The nanobody in this design covers a largely helical face of the phosphocarrier protein HPr from Chlamydiales. Phenylalanines and leucines form a greasy patch there, bordered by charged side chains and short loops. All structures and outcomes here come from a prediction model, and none has been tested experimentally.

Target: MKKFSFAVTVTSPQGLHTRPATFIVKLLKGFSSTVTFTFNGETVNAKSVMNILLLAADQNSKIEVTVEGSDADLLKESLIKVFEQGFMERCNGG

Starting nanobody: QVQLQESGGGLVQAGGSLRLSCAASGNPVSKYVHGWYRQAPGKEREFVAAILWFDYALYADSVKGRFTISRDNAKNTVYLQMNSLKPEDTAVYYCASSKGGYWGQGTQVTVSS

Modelled complex:
Amino acid sequence: MKKFSFAVTVTSPQGLHTRPATFIVKLLKGFSSTVTFTFNGETVNAKSVMNILLLAADQNSKIEVTVEGSDADLLKESLIKVFEQGFMERCNGG
Amino acid sequence: QVQLQESGGGLVQAGGSLRLSCAASGNPVSKYVHGWYRQAPGKEREFVAAILWFDYALYADSVKGRFTISRDNAKNTVYLQMNSLKPEDTAVYYCASSKGGYWGQGTQVTVSS
């Protein structure tokens, strides 16, 4: 079991609104690891859309992600890419 | 537990193509996140690509536009199509799964100039 923390930055101009939050939850449900987001002193289970929305993280917010589980490494890389690409629903960053 | 077996590596000239395969056993590839990592001599293992359980693909910036990750649920296999290969792509390629987190033995890809 691996447990570690890393940071991601919200690049979306509208922050972690419903569309990014829904995408994040879809991604995380493919992993068995437990995942929490911490922002402004609040820590939430990241596998809930409502929990992510309650963080009220705006553009440029730094969120601490804590993961624990056997798939934590692949989860970390996947989550980082999603945040870097701005939740690439219709934007080709290329 | 999930077991992963990589294949498809080899020697290829720059500009060429290779297709890597990752055969999974134990669980359907359609239910989990699968990824590819690579490690060049003297370097740390780096992320290459992942495919989410709902068919959304993620890529490292260095391979975006050249590599395509896909899966075949009937064969329970994940693929990495590598086009426009560069010498910098030379590495041992490993697949990984969000179920069990197992790495395979790796497959060597060598790109000559």
């Amino acid at each position: 079991m691996k447990k570690f923390s890393f940071a991601v930055t919200v690049t979306s101009p509208q922050g972690l609104h419903t569309r990014p939050a829904t995408f994040i939850v879809k991604l995380l449900k493919g992993f068995s690891s437990t995942v929490t987001f911490t922002f402004n002193g609040e820590t939430v289970n990241a596998k809930s859309v409502m929990n992510i929305l309650l963080l009220a993280a705006d553009q440029n917010s730094k969120i601490e992600v804590t993961v624990e589980g056997s798939d934590a490494d692949l989860l970390k890389e996947s989550l980082i890419k999603v945040f870097e690409q701005g939740f690439m629903e219709r934007c080709n960053g290329g | 537990q999930v077991q992963l077996q990589e294949s498809g590596g080899g020697l290829v000239q720059a500009g060429g193509s290779l297709r890597l395969s990752c055969a999974a056993s134990g669980n359907p590839v359609s239910k989990y996140v699968h990824g590819w990592y690579r490690q060049a001599p003297g370097k740390e293992r780096e992320f290459v690509a992942a495919i989410l359980w709902f068919d959304y693909a993620l890529y490292a910036d260095s391979v975006k536009g050249r590599f395509t990750i896909s899966r075949d649920n009937a064969k329970n296999t994940v693929y990495l199509q590598m086009n426009s290969l560069k010498p910098e792509d030379t590495a041992v390629y490993y697949c990984a799964s969000s179920k069990g987190g197992y790495w395979g033995q790796g497959t060597q890809v060598t790109v000559s100039s």

Numbering is sequential along each chain, with no antibody scheme. Every replacement is in the nanobody, and each variant is built on and compared with the best design so far.

## Tyr56Glu + Ser98Thr

This pair is predicted to weaken binding and is dropped. Originally, Tyr56 in CDR2 rests on HPr's Phe23, while Ser98 in CDR3 hydrogen-bonds to the target's Gly30 backbone and touches Phe31 and Asp71. The variant has no reliable pose, and either replacement could be responsible.

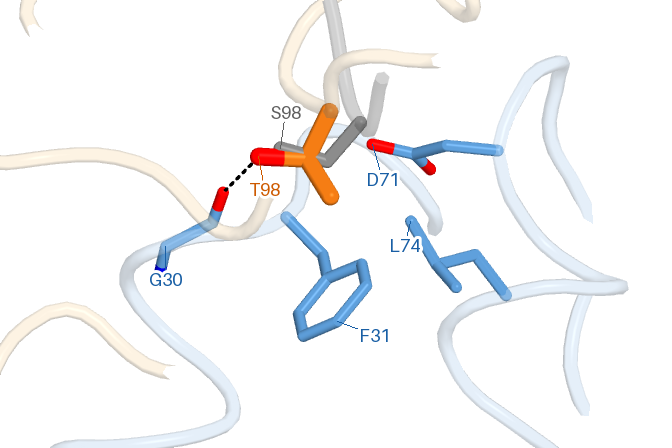
Ser98Thr near HPr's Gly30, Phe31, Asp71 and Leu74, with the old side chain gray, the new one orange and target residues blue. Each close-up shows one of several predicted models, with close polar atoms joined by dashes; the text goes by what most predictions agree on, which may be fewer bonds.

## Ser98Tyr

Ser98Tyr ranks lower and is not kept. The model cannot place this variant with confidence. A bulky ring may not fit where serine tucks against the target's Gly30 and Phe31.

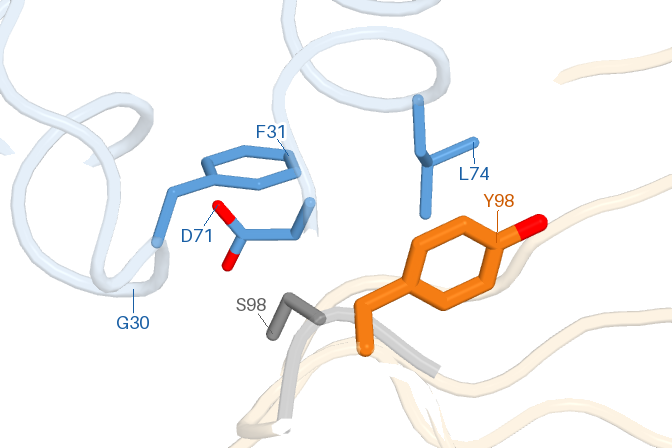
Ser98Tyr beside the target's Gly30, Phe31 and Asp71.

## Val33Ile

Val33Ile, in CDR1, is expected to hurt, so valine stays. It sits against HPr's Gly30, Phe31 and Leu74, whereas isoleucine yields no dependable pose. Both are hydrophobic, suggesting that the extra carbon crowds the site.

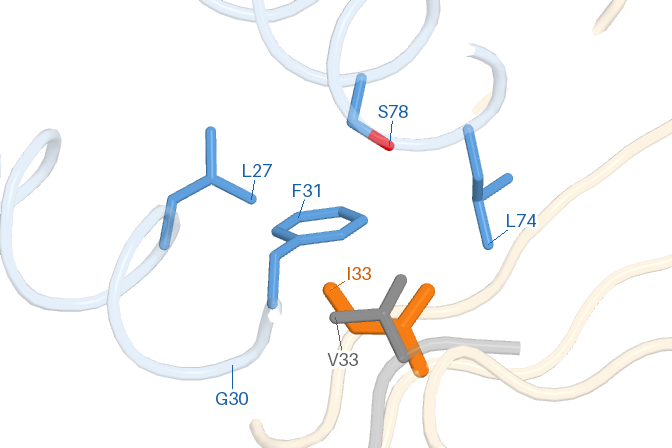
Val33Ile near the target's Gly30, Phe31 and Leu74.

## Trp53His

Trp53His, in CDR2, is predicted to strengthen binding and is carried forward. Histidine keeps tryptophan's hydrogen bond to the target's Lys26 backbone and its contact with Gly30, but leans on Leu27 instead of Lys26. The smaller ring may settle more easily against this helix.

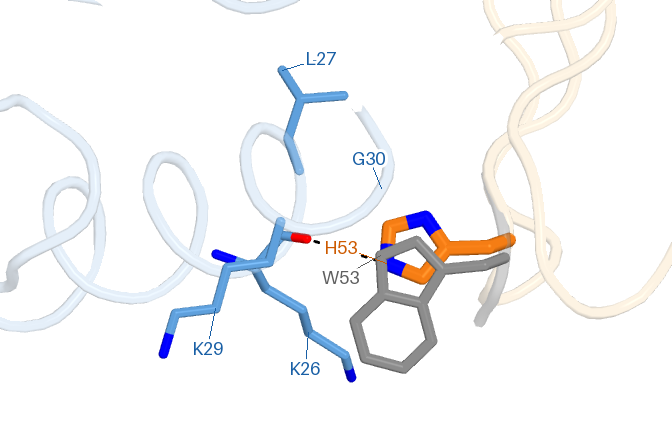
Trp53His beside the target's Lys26, Leu27 and Gly30.

## Phe54Tyr

The predicted effect of Phe54Tyr is strongly negative, and it is discarded. Phe54, in CDR2, lies against HPr's Phe23 and Lys26, and adding a hydroxyl leaves the pose uncertain. That group may lack room or a hydrogen-bonding partner.

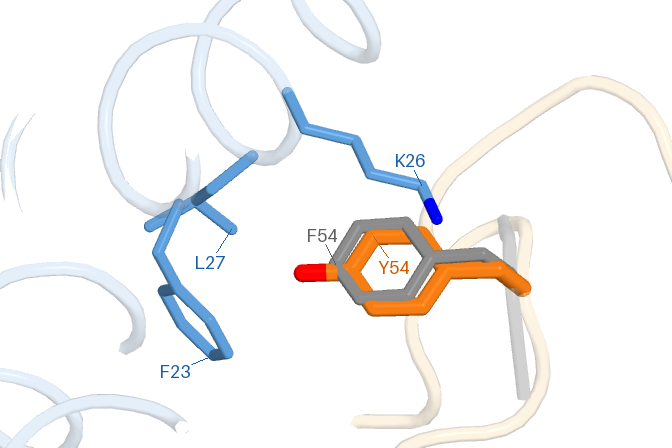
Phe54Tyr near the target's Phe23, Lys26 and Leu27.

## Phe54Val + Ser98Gly

Together these rank far lower, and neither is kept. They remove the ring that meets the target's Phe23 and the hydroxyl beside its Gly30. No trustworthy pose emerges, and the two effects cannot be separated.

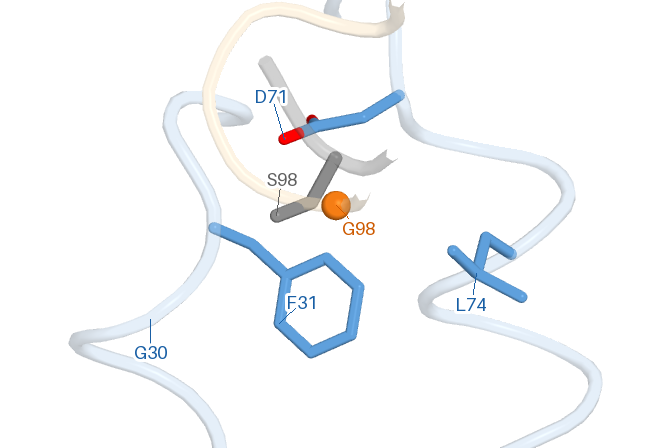
Ser98Gly beside the target's Gly30, Phe31 and Asp71.

## Ser98Thr

On its own, Ser98Thr is expected to reduce affinity, so serine remains. Threonine preserves the hydrogen bond to HPr's Gly30 and the contacts with Phe31 and Asp71, and also reaches Leu74. The contacts do not explain the decline, though the added methyl may be an awkward fit.

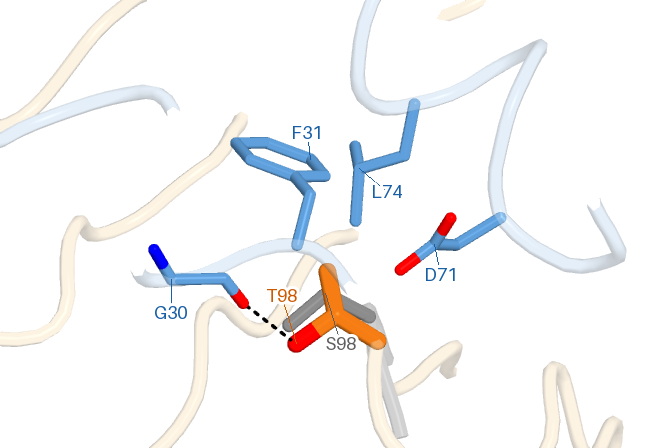
Ser98Thr among the target's Gly30, Phe31, Asp71 and Leu74.

## Val33Pro

Val33Pro is expected to enhance affinity and joins the best design so far. Proline holds on to the target's Gly30 and Phe31 but gives up Leu74. Its compact ring may suit the space and stiffen CDR1. The gain comes despite the nanobody's Arg45 approaching HPr's like-charged Lys2.

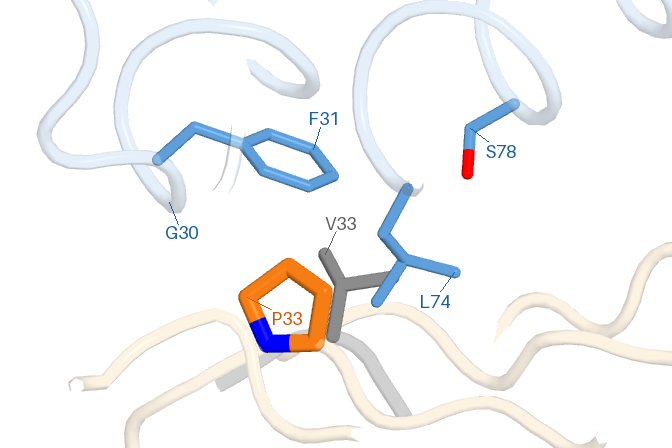
Val33Pro near the target's Gly30, Phe31 and Leu74.

## Ala96Gly

Ala96Gly, in CDR3, ranks about the same and is not adopted. Alanine only grazes HPr's Leu74, and glycine makes no lasting contact, so the methyl probably contributes little. The nanobody's Tyr56 also loses touch with the target's Arg90.

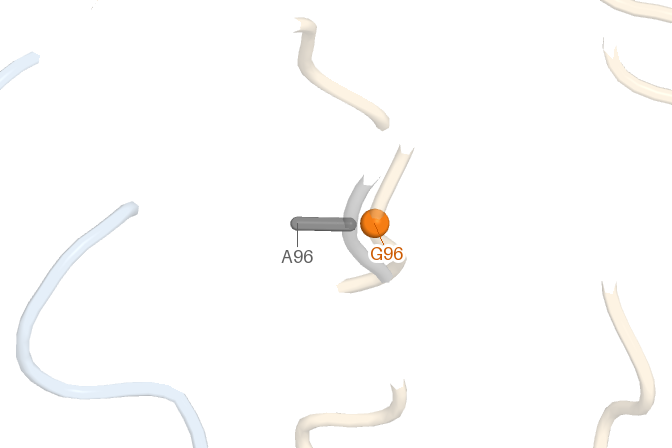
Ala96Gly, with no target residue close enough to be drawn.

## Leu52His

Leu52His, in CDR2, is predicted to weaken binding and is set aside. Histidine retains leucine's contacts with HPr's Leu27 and Phe31 and adds a hydrogen bond to Ser78. Elsewhere, the backbones of the nanobody's Lys99 and Gly100 bond to the target's Asp71 and Ser70, while His53 loses Gly30 and Tyr56 trades Arg90 for Val82. Putting a polar ring against greasy residues may cost more than the new bonds return.

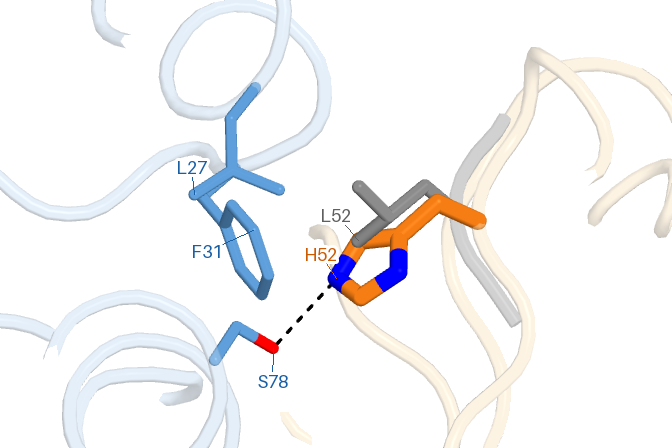
Leu52His beside the target's Leu27, Phe31 and Ser78.

## Leu52Met

Leu52Met ranks higher and is carried forward. Methionine keeps the target's Leu27 and Phe31 and extends to Ser78, while the nanobody's Tyr56 picks up Glu89. The same CDR3 backbone bonds appear as with histidine, so the difference more likely lies in methionine's flexible, nonpolar chain fitting the patch.

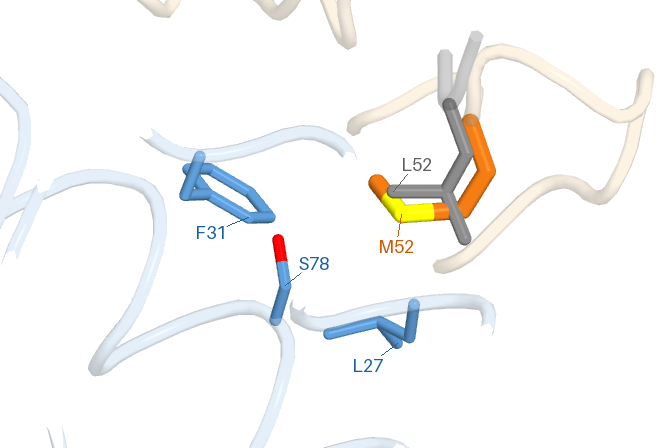
Leu52Met beside the target's Leu27, Phe31 and Ser78.

## Asp55Gly + Lys99Tyr

The predicted effect of this pair is positive, and both are retained. Position 55, in CDR2, has no stable target contact before or after. In CDR3, Tyr99 loses the backbone bond that lysine made to HPr's Asp71, and the bonds from Ser98 and Gly100 to the target's Gly30 and Ser70 also go. These losses cannot account for an improvement, and neither replacement can be credited alone.

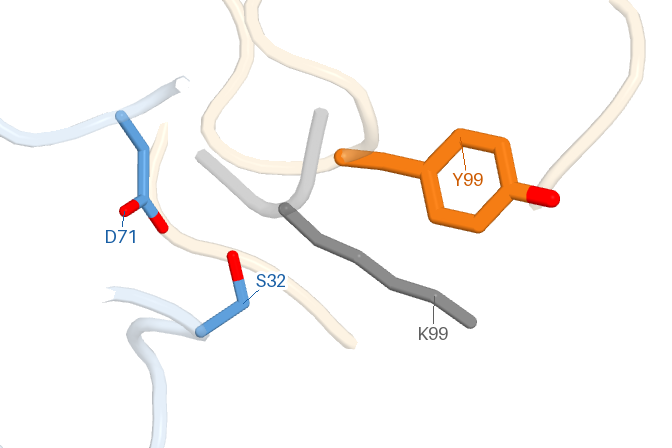
Lys99Tyr near the target's Ser32 and Asp71.

## Tyr56Leu

Tyr56Leu leaves predicted binding essentially unchanged, so tyrosine stays. Leucine still meets HPr's Phe23 but no longer Cys91. The nanobody's Tyr59 gains a backbone hydrogen bond to the target's Lys81, while Ser98 slips off Phe31. A nonaromatic hydrophobic side chain seems sufficient here.

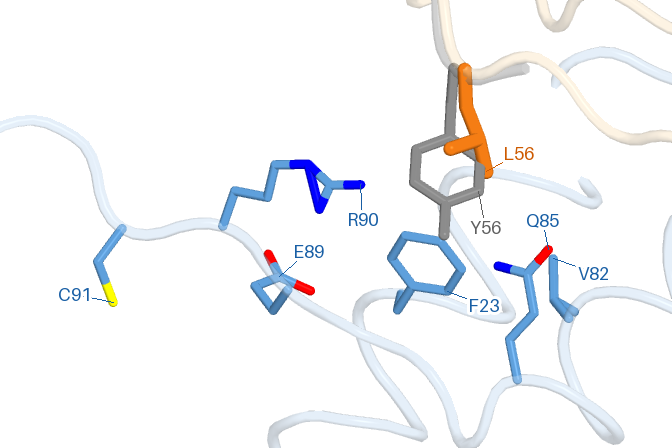
Tyr56Leu near the target's Phe23 and Cys91.

## Gly100Phe

Gly100Phe, in CDR3, is expected to make little difference and is left out. Either residue merely brushes HPr's Ser70, so the ring apparently finds little to grip. The nanobody's Ser98 again loses contact with the target's Phe31.

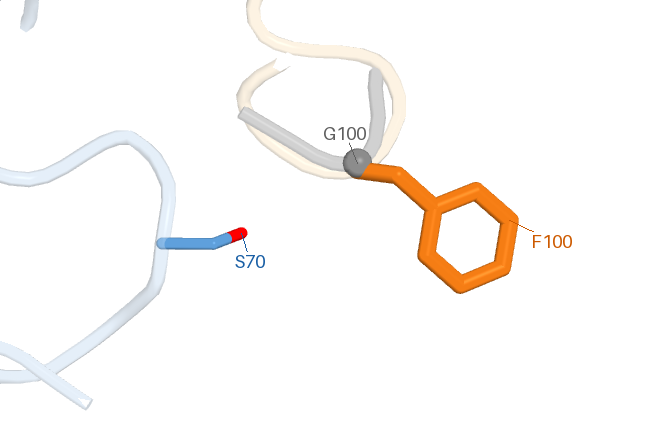
Gly100Phe beside the target's Ser70.

## Met52Phe + Leu58Asp

These CDR2 replacements are predicted to weaken binding sharply and are dropped. Met52 had covered HPr's Leu27, Phe31 and Ser78, and Leu58 its Ser78, Lys81 and Val82, but the variant has no credible pose. A rigid ring could crowd the first site, a charge could spoil the second, or both.

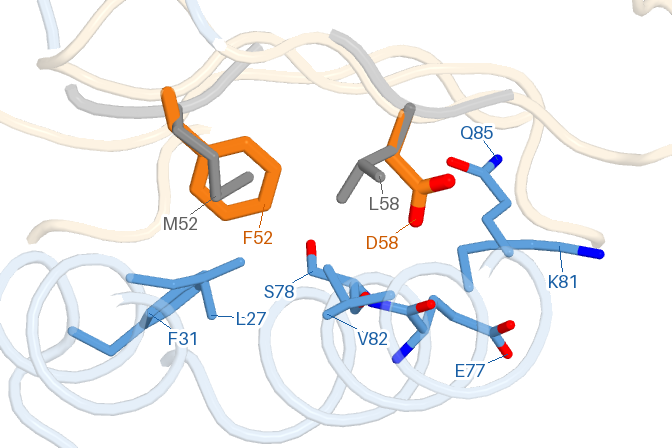
Met52Phe + Leu58Asp laid onto the earlier design's pose, near the target's Leu27, Phe31, Ser78, Lys81 and Val82.

## Phe54Gly

Phe54Gly is expected to hurt badly and is not kept. Glycine removes the ring that now lies against the target's Phe23, Lys26 and Leu27, and the model finds no convincing pose. Given the tyrosine result, this site appears to need both bulk and a nonpolar tip.

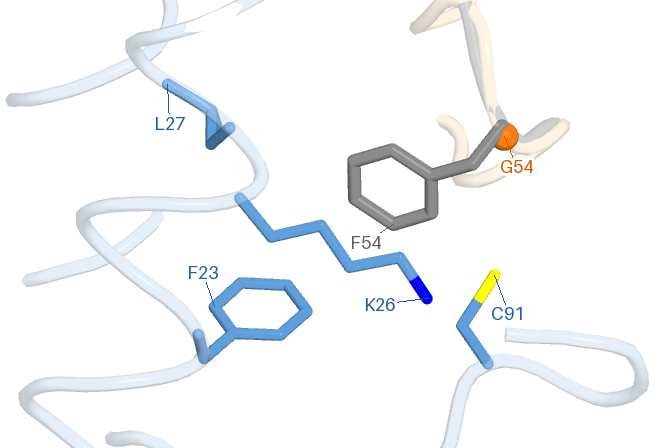
Phe54Gly laid onto the earlier design's pose, near the target's Phe23, Lys26 and Leu27.

## Pro33Glu

Pro33Glu ranks much lower, so proline remains. Glutamate keeps HPr's Phe31, loses Gly30 and hydrogen-bonds to Ser78. The nanobody's Ser98 regains its bond to the target's Gly30, but His53 and Phe54 both come away from Leu27. A long, charged side chain probably disrupts the hydrophobic packing.

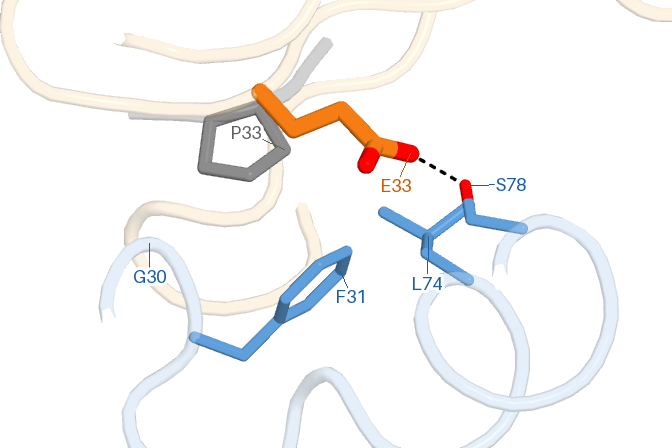
Pro33Glu near the target's Gly30, Phe31, Leu74 and Ser78.

## The resulting design

The best design overall carries Val33Pro + Leu52Met + Trp53His + Asp55Gly + Lys99Tyr. It ranks far higher than the start, and its interface is modelled with confidence.

Final nanobody: QVQLQESGGGLVQAGGSLRLSCAASGNPVSKYPHGWYRQAPGKEREFVAAIMHFGYALYADSVKGRFTISRDNAKNTVYLQMNSLKPEDTAVYYCASSYGGYWGQGTQVTVSS

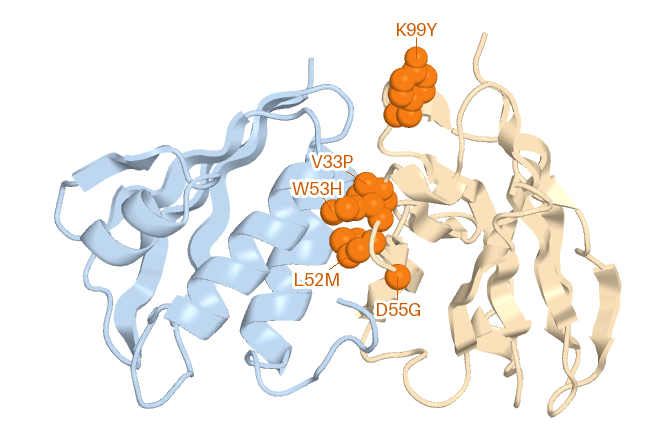
The final complex, with HPr pale blue, the nanobody pale orange and side chains that differ from the start as orange spheres.

## What this target wants

The predictions favor close-fitting, mostly nonpolar coverage of HPr's Phe23, Leu27, Gly30 and Phe31. On the nanobody, that means compact proline at 33, flexible methionine at 52 and phenylalanine at 54. Histidine is preferred to tryptophan at 53, where it bonds to the target's Lys26 backbone. Serine outranks larger residues at 98, and either tyrosine or leucine serves at 56. Gly55 and Tyr99 are favored as a pair, for unclear reasons.

The nanobody's Leu58 extends the interface to HPr's Ser78, Lys81 and Val82, though it is never varied alone. The framework, left unchanged, adds Tyr37 and Phe47 against the target's Leu74 and Glu77, hydrogen bonds from Tyr37 to the backbone of Asp73 and Leu74, and a salt bridge from Asp61 to Lys81.

The predictions argue against extra bulk at nanobody positions 33 and 98, a negative charge at 33, a polar ring at 52, and removing or hydroxylating the ring at 54. They favor a good fit on the hydrophobic patch over additional hydrogen bonds, which appear in lower-ranking variants too.